Tuning a minibinder against an HNH/Endo VII nuclease toxin

The target is an HNH/Endo VII superfamily nuclease toxin from Eubacteriales, possibly just one domain of it.

Target sequence: MKGYNSDYGGGGNGKAVNGEDYNGAGSKSVGRVDSVNITADVHSVPTTGEPNSVSKNYKDGKLDSERYYDGDGNAYLDIDYSDHGNPKTHPKVPHEHNIWFDNDGGFHRGRDKGINK

Starting minibinder, 72 residues: MKKEEKMFKYFLSDFEEPGKDIKKEISKANKNKEEKEIKKEFKEILKKHNVKMSKTFFKIIFKQILKKIKKQ

Predicted complex (target, then binder):
């Protein structure tokens, strides 16, 4: 699978497919990816998923977001490719959000930040 | 470009790499095969590459595959 490696754990897993900052936008935050799940126009992407996988959601015919899951199936990284329609208030795209679960299982999504290249 | 056609092109570009890709495997489909056989082959390609799709995304991409085949 292009741009995806089992067990390497490095930043090479998300390299751009066509030079347009897709497939993890080249982020070094992207870990191992063994499988891909693709949806269109879903309202929310689950916070848990297949171990070592990415969920890609398309909106209006374009890749809108990616959510990456670790070896335990927990989300750990989001990459957003859209500004959600209001350029005046939206951060630069693409951008990433760190994701973590606290000791009680509470879901947390950090602030948007530039792609970790 | 129409939304569905754009989606198909982005999907194909997502899985290109030198020497081997889903795009090349899909291009072997032809109009001499029945639609159900083409669908079965597309599902096998997705499985080989560990790709799962929602029903909505699958329907759109498969329609584009059939449209491409009719142009051959």
């Amino acid at each position: 699978m292009k741009g995806y490696n089992s067990d390497y754990g490095g930043g090479g897993n998300g390299k751009a497919v066509n030079g347009e900052d897709y497939n993890g936008a080249g982020s070094k935050s992207v870990g191992r990816v063994d499988s891909v799940n693709i949806t269109a126009d879903v309202h929310s992407v689950p916070t848990t998923g297949e171990p070592n996988s990415v969920s890609k959601n398309y909106k209006d015919g374009k890749l809108d977001s990616e959510r990456y899951y670790d070896g335990d199936g927990n989300a750990y990284l989001d990459i957003d490719y859209s500004d959600h329609g209001n350029p005046k208030t939206h951060p630069k795209v693409p951008h990433e959000h760190n994701i973590w679960f606290d000791n009680d299982g509470g879901f947390h999504r950090g602030r948007d930040k530039g792609i970790n290249k | 470009m129409k939304k569905e056609e754009k989606m198909f092109k982005y999907f194909l570009s997502d899985f290109e790499e030198p020497g081997k890709d889903i795009k090349k495997e899909i291009s072997k489909a032809n109009k001499n095969k029945e639609e159900k056989e083409i669908k079965k082959e597309f599902k096998e390609i997705l499985k080989k590459h560990n790709v799962k799709m929602s029903k909505t995304f699958f329907k759109i991409i498969f329609k584009q595959i059939l449209k491409k085949i009719k142009k051959q």

The site combines a target strand running from Ser35 to Ala40 with a hairpin running from Lys56 to Leu63. The binder pairs its own short strand with the first, backbone to backbone, and lays its first helix against the second. All structures and outcomes here come from prediction rather than measurement, so real binding may differ. Each design makes substitutions in the template, meaning the best design so far.

Problem: Where does the D14V variant land relative to the starting template?

Solution: Far below it in the prediction. Asp14, on the binder's first helix, forms a salt bridge with the target's Lys56. Valine has no charge to offer, and the variant finds no reliable placement.

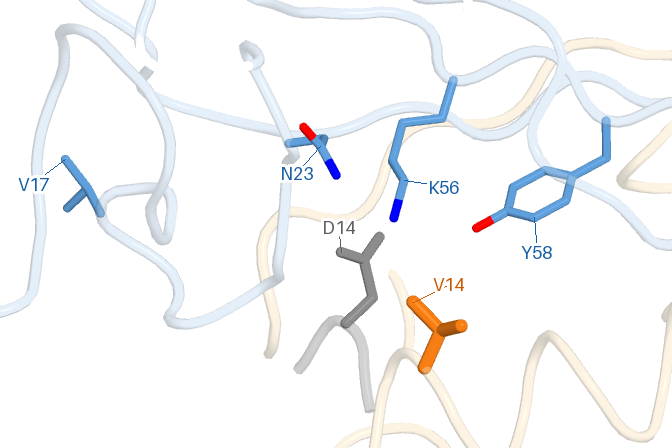
D14V, with the old side chain in gray, the new one in orange, and target residues including Lys56 and Tyr58 in blue. Here and below, any dashes link polar atoms that lie close in one sampled model; the text goes by what most predictions agree on, which may be fewer bonds.

Problem: Does D14T help, hurt or make no difference?

Solution: It is predicted to hurt badly. Threonine is polar, but it cannot reproduce the salt bridge to target Lys56, and the binding mode becomes uncertain. Polarity alone seems insufficient.

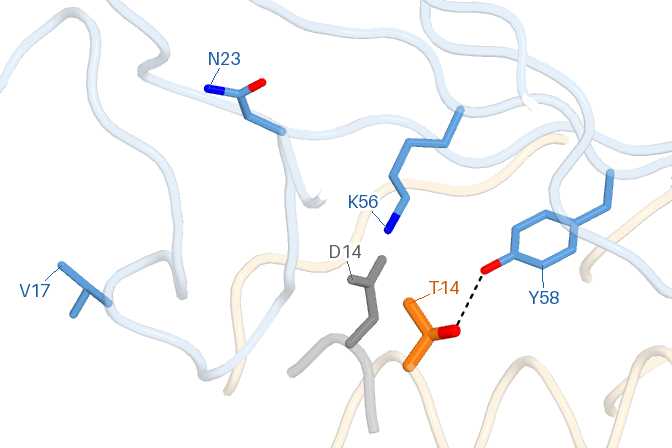
D14T near target Lys56 and Tyr58.

Problem: Which binds more tightly, the N50H variant or the template?

Solution: The variant, according to the prediction, so it becomes the template. In the loop before the binder's strand, His50 keeps asparagine's contact with target Ser35 and its backbone hydrogen bond with Val36, but drops a hydrogen bond to the Asp34 backbone. These contacts don't explain the gain, though an accompanying shift in pose may contribute.

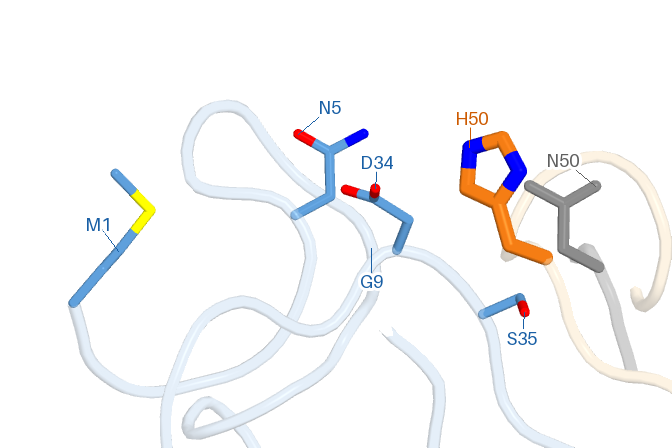
N50H beside target Asp34 and Ser35.

Problem: In which direction does D14A+E16K+V51S push binding?

Solution: Sharply downward in the model, with no dependable pose. Alanine removes Asp14's salt bridge to target Lys56 and hydrogen bond to Tyr58. Serine replaces the strand residue Val51, which rests on target Ile38, while Glu16 only grazes target Gly14 and Lys15. Losing Asp14 could be enough, but the effects cannot be separated.

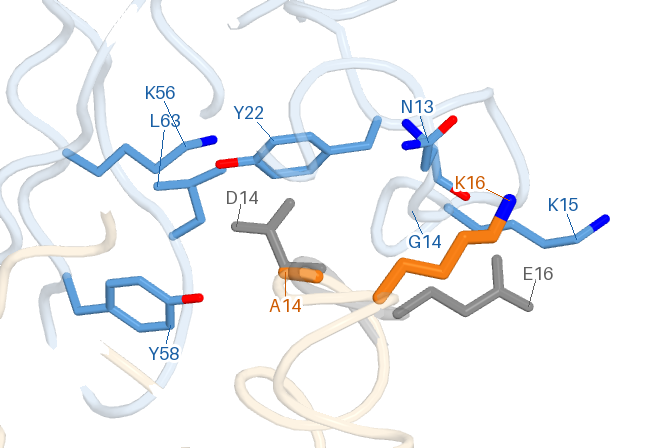
D14A and E16K overlaid on the template's pose, near target Gly14, Lys15, Lys56 and Tyr58.

Problem: Where does H50E land relative to the template?

Solution: Its predicted binding falls far below. His50 lies against target Ser35, and with glutamate there the complex is no longer convincing. A negative charge may be unwelcome so near the target's Asp34.

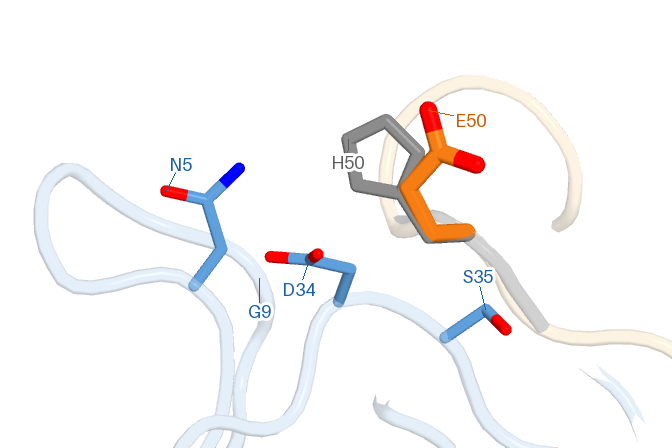
H50E overlaid on the template's pose, beside target Asp34 and Ser35.

Problem: Is Y10R helpful, harmful or neutral?

Solution: Helpful in the prediction, and it joins the template. On the first helix, Tyr10 touches target Lys62, whereas Arg10 lies against Tyr58, a ring that suits a long, positive side chain. The binder's His49 gains a backbone hydrogen bond to target Tyr22, and Val51 reaches Val36. Meanwhile Asp14 loses its salt bridge, Lys3 its packing with target Asp60, and Met7 its contact with Tyr58, so the gain may reflect a wider resettling.

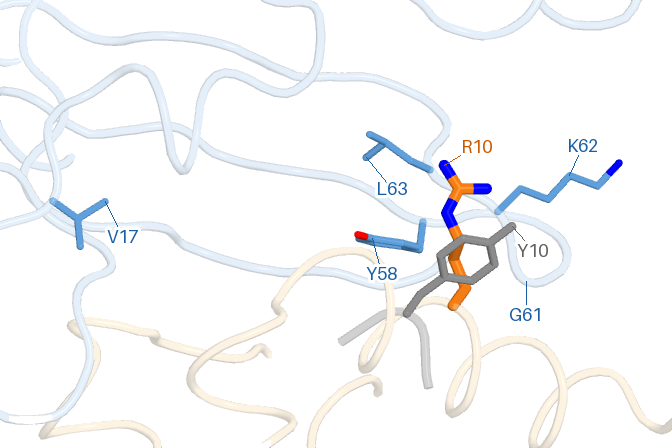
Y10R near target Tyr58, Gly61 and Lys62.

Problem: Compare V51E with the template: which binds more tightly?

Solution: The template, by a wide predicted margin. The binder's Val51 nestles against target Val36 and Ile38. Glutamate would put a charge into this greasy patch, which plausibly explains why no firm pose emerges.

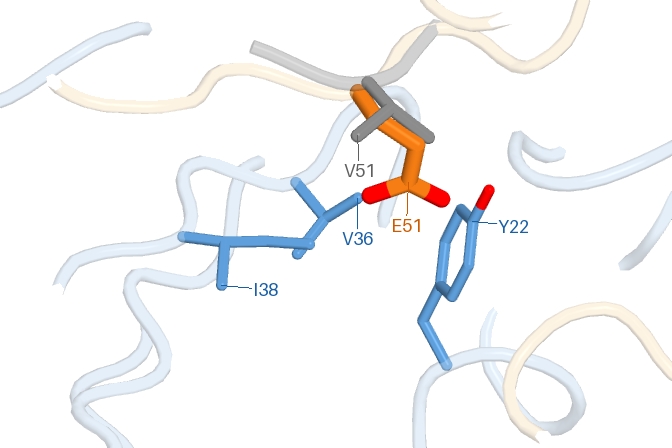
V51E overlaid on the template's pose, facing target Tyr22, Val36 and Ile38.

Problem: Which way does D14S move binding?

Solution: Steeply down in the model, leaving the pose unresolved. The binder's Asp14 now hydrogen bonds to target Tyr58 without the salt bridge, yet serine still cannot replace it. The carboxylate's reach or charge appears to matter.

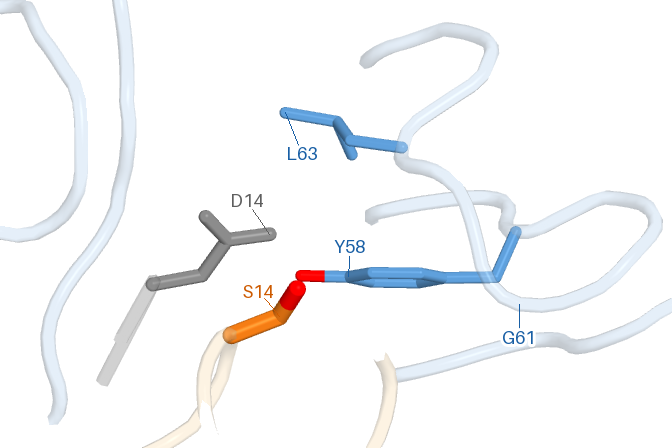
D14S near target Tyr58, Gly61 and Leu63.

Problem: Where does K6L+E17N+K52Q stand against the template?

Solution: Far below it, with no trustworthy predicted pose. The binder's Lys6 only brushes target Asp60 and Gly61, and Glu17 has no lasting partner. Lys52, however, pairs its backbone with target Val36 and Ile38, leans on Asn37 and forms a salt bridge with the target's Glu50. Glutamine forfeits that charge, making it a suspect, though an unproven one.

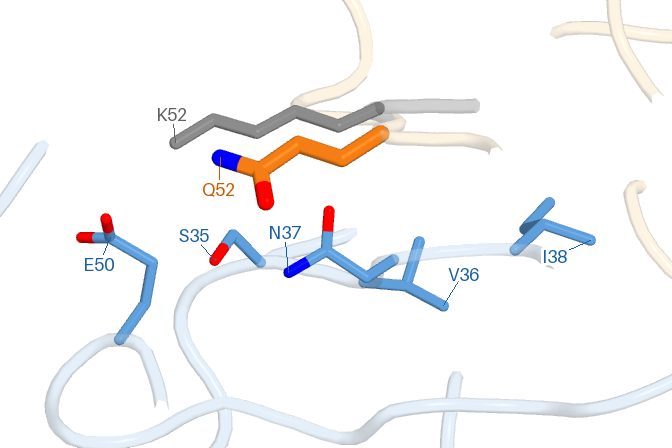
K52Q overlaid on the template's pose, with target Ser35 through Ile38 and Glu50.

Problem: Does K3Y+F11I+K52Q help, hurt or do neither?

Solution: It hurts greatly in the prediction, and the binder's position becomes doubtful. The salt bridges from Lys3 to target Asp60 and from Lys52 to target Glu50 are both removed, as is the Phe11 ring that meets target Ile38. K52Q recurs, but again has company.

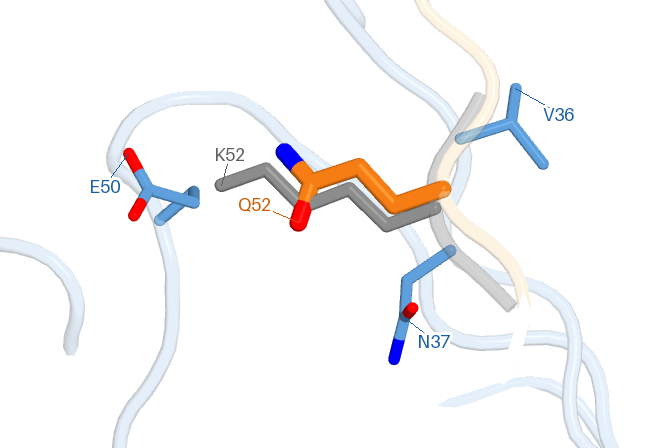
K52Q near target Val36, Asn37 and Glu50.

Problem: Which is the tighter binder, M7F+S13K+E16P or the template?

Solution: The variant is predicted to be, and all three substitutions carry forward. On the first helix, Met7 touches target Ala40 and Gly61. Phe7 keeps these and adds Tyr58, Lys59 and Asp60, while the binder's Asp14 also settles against Tyr58. The broad ring plausibly fills this corner better. Positions 13 and 16 have no persistent target contact before or after, but could act through the binder's fold, so credit remains unassigned.

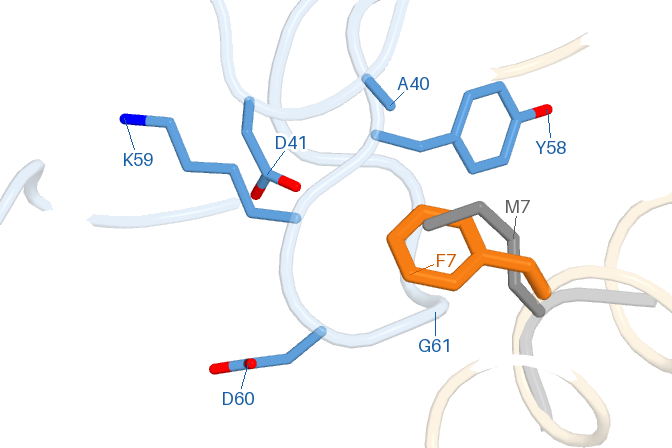
M7F among target Ala40, Tyr58, Lys59, Asp60 and Gly61.

Problem: In which direction does V51R push binding?

Solution: Strongly downward in the model. The binder adopts a different pose, in which Arg51 keeps no stable contact in place of valine's with target Val36 and Ile38. This patch seems to dislike either charge.

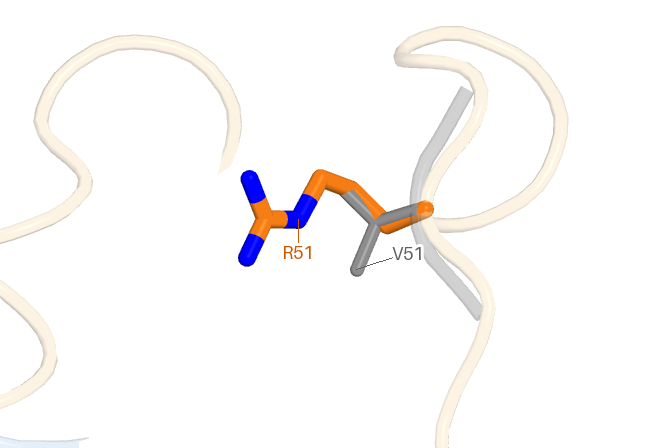
V51R with the old binder overlaid on the new pose, and no target residue near enough to draw.

Problem: Where does F7W+K48R+S54V land relative to the template?

Solution: Far below it in the prediction, without a settled pose. Tryptophan may overfill the space Phe7 occupies between target Ala40 and the hairpin. Valine may crowd the loop where Ser54 meets target Thr39 and bonds to the Ile38 backbone. Lys48 merely skims target Asn18. No single cause is isolated.

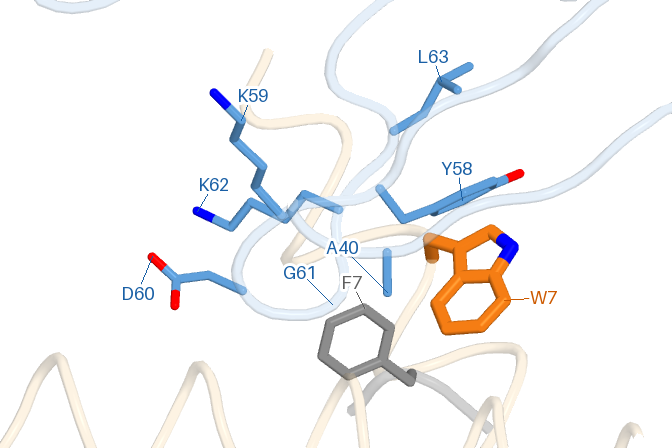
F7W overlaid on the template's pose, near target Ala40 and Tyr58 through Leu63.

Problem: How does F15K rate: helpful, harmful or neutral?

Solution: Very harmful, the model suggests, with no credible placement. Just past the binder's first helix, Phe15 sits among target Tyr22, Val36, Ile38, Lys56 and Tyr58. Lysine probably covers this largely hydrophobic surface poorly, and brings a like charge toward Lys56.

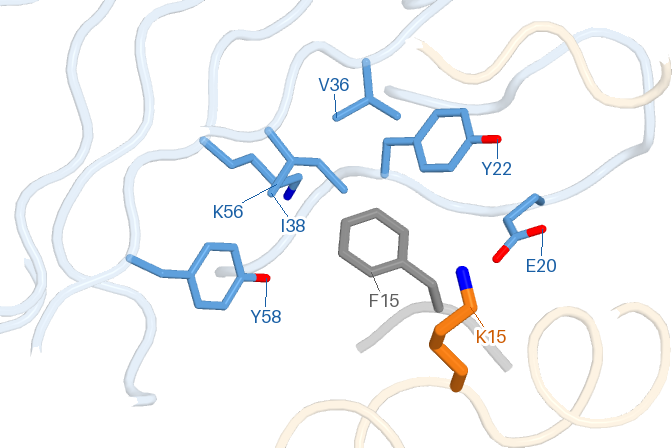
F15K overlaid on the template's pose, among target Tyr22, Val36, Ile38, Lys56 and Tyr58.

Problem: Does R10K or the template bind more tightly?

Solution: Neither; their predicted binding looks equivalent, and Arg10 stays. Lysine touches the same target residues, Tyr58 and Gly61, suggesting that either long, positive side chain will serve.

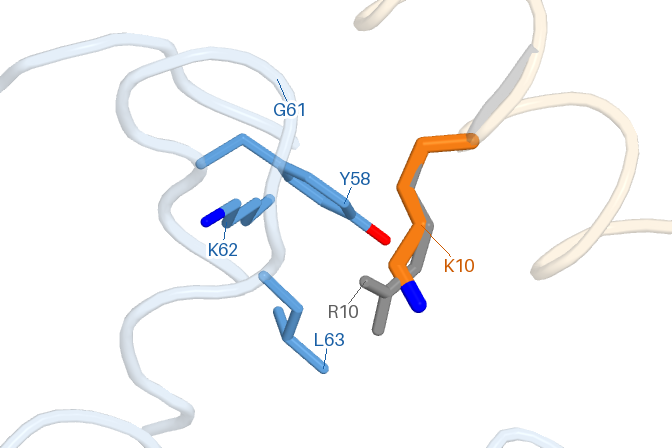
R10K beside target Tyr58 and Gly61.

Problem: Which way does F15Y move binding?

Solution: Predicted binding stays about level, and Phe15 remains. Tyrosine keeps the contacts with target Tyr22, Val36, Ile38 and Tyr58, loses the one with Lys56, and adds a hydrogen bond to Tyr58. The aromatic ring seems to be what counts.

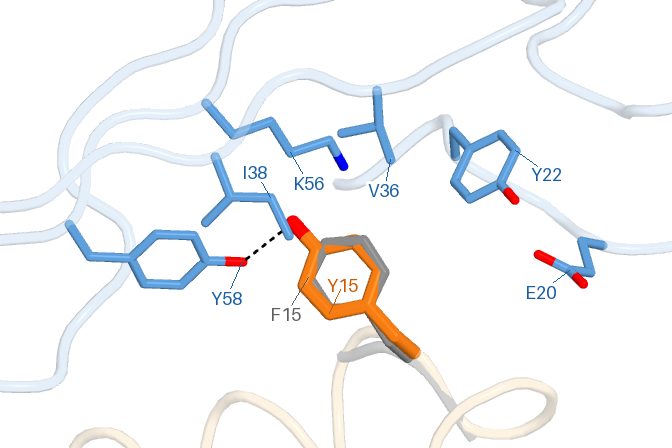
F15Y among target Tyr22, Val36, Ile38, Lys56 and Tyr58.

Problem: Where does S54L stand against the template?

Solution: Far below it in the model, which cannot place it with assurance. The binder's Ser54 ends the strand pairing at target Ile38 and touches Thr39. Leucine could make the same backbone bond, so its bulk or its effect on the loop is the likelier trouble.

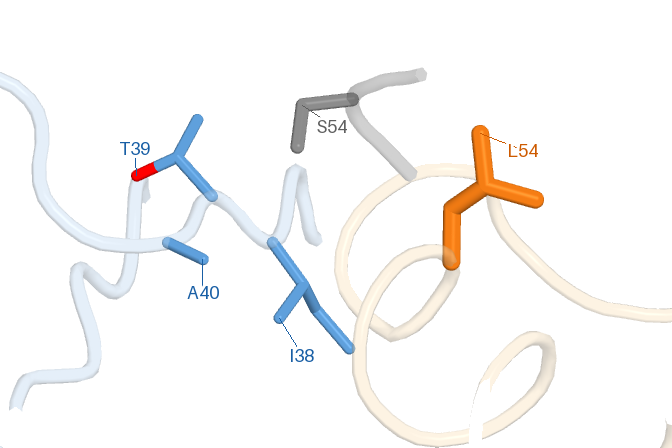
S54L overlaid on the template's pose, beside target Ile38, Thr39 and Ala40.

Problem: Does H50I help, hurt or change nothing?

Solution: It is expected to hurt severely, and the pose becomes unclear. Branched, nonpolar isoleucine may suit neither target Ser35 nor the loop shape that lets His50 bond with the Val36 backbone. Since glutamate also fares badly, the position seems to prefer polar side chains without a negative charge.

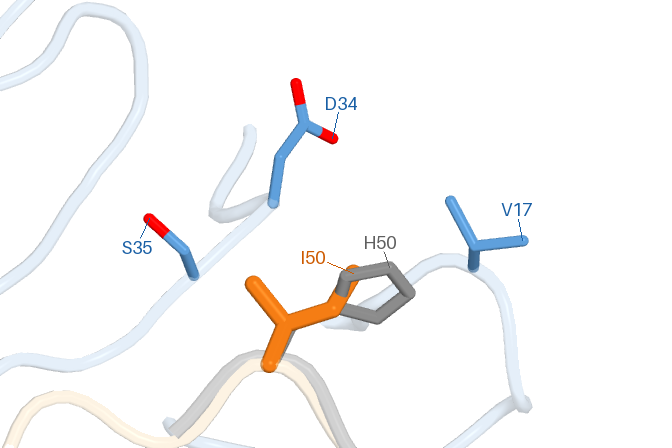
H50I overlaid on the template's pose, near target Val17, Asp34 and Ser35.

Problem: Compare R10N+D14Q+F57L with the template: which binds more tightly?

Solution: The template, by a large predicted margin, as the variant has no well-defined pose. Arg10, Asp14 and Phe57 all touch target Tyr58, and Phe57, on the binder's fourth helix, also covers Ile38, Thr39 and Ala40. The variant shortens the first, neutralizes the second and removes the third's ring, so any could be responsible.

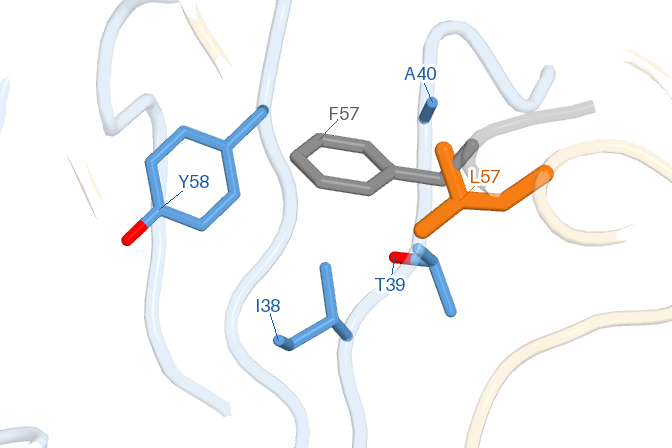
F57L near target Ile38, Thr39, Ala40 and Tyr58.

The best design overall carries M7F+Y10R+S13K+E16P+N50H. It is predicted to bind far better than the start, with a confidently modelled interface.

Final sequence: MKKEEKFFKRFLKDFPEPGKDIKKEISKANKNKEEKEIKKEFKEILKKHHVKMSKTFFKIIFKQILKKIKKQ

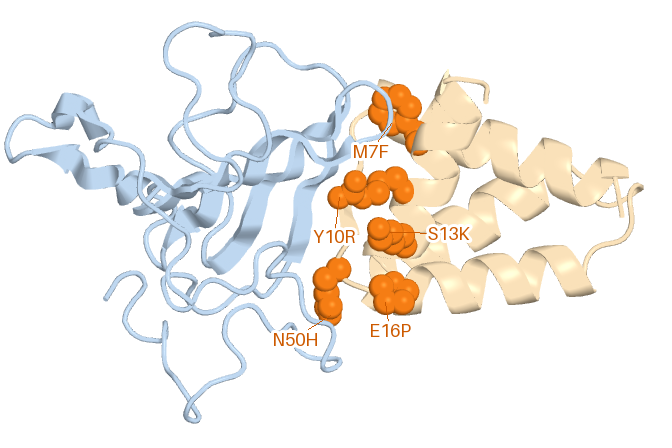
The final complex, with the target in pale blue, the binder in pale orange and the changed side chains as orange spheres.

For this target, the predictions favor a binder that pairs its backbone with Val36 and Ile38 through positions 50, 52 and 54, then covers the neighboring hydrophobic surface. That cover comes from valine at binder position 51, phenylalanine or tyrosine at 15, and phenylalanines at 7, 11 and 57, although those last three change only alongside other substitutions. Around target Tyr58, the predictions favor aspartate at binder position 14 and arginine or lysine at 10. They also favor histidine at 50, serine at 54 and, more tentatively, lysine at 52 facing the target's Glu50.

The changes they disfavor are neutral replacements for the binder's Asp14, either charge at 51, lysine at 15, glutamate or isoleucine at 50, and a bulky hydrophobic side chain at 54.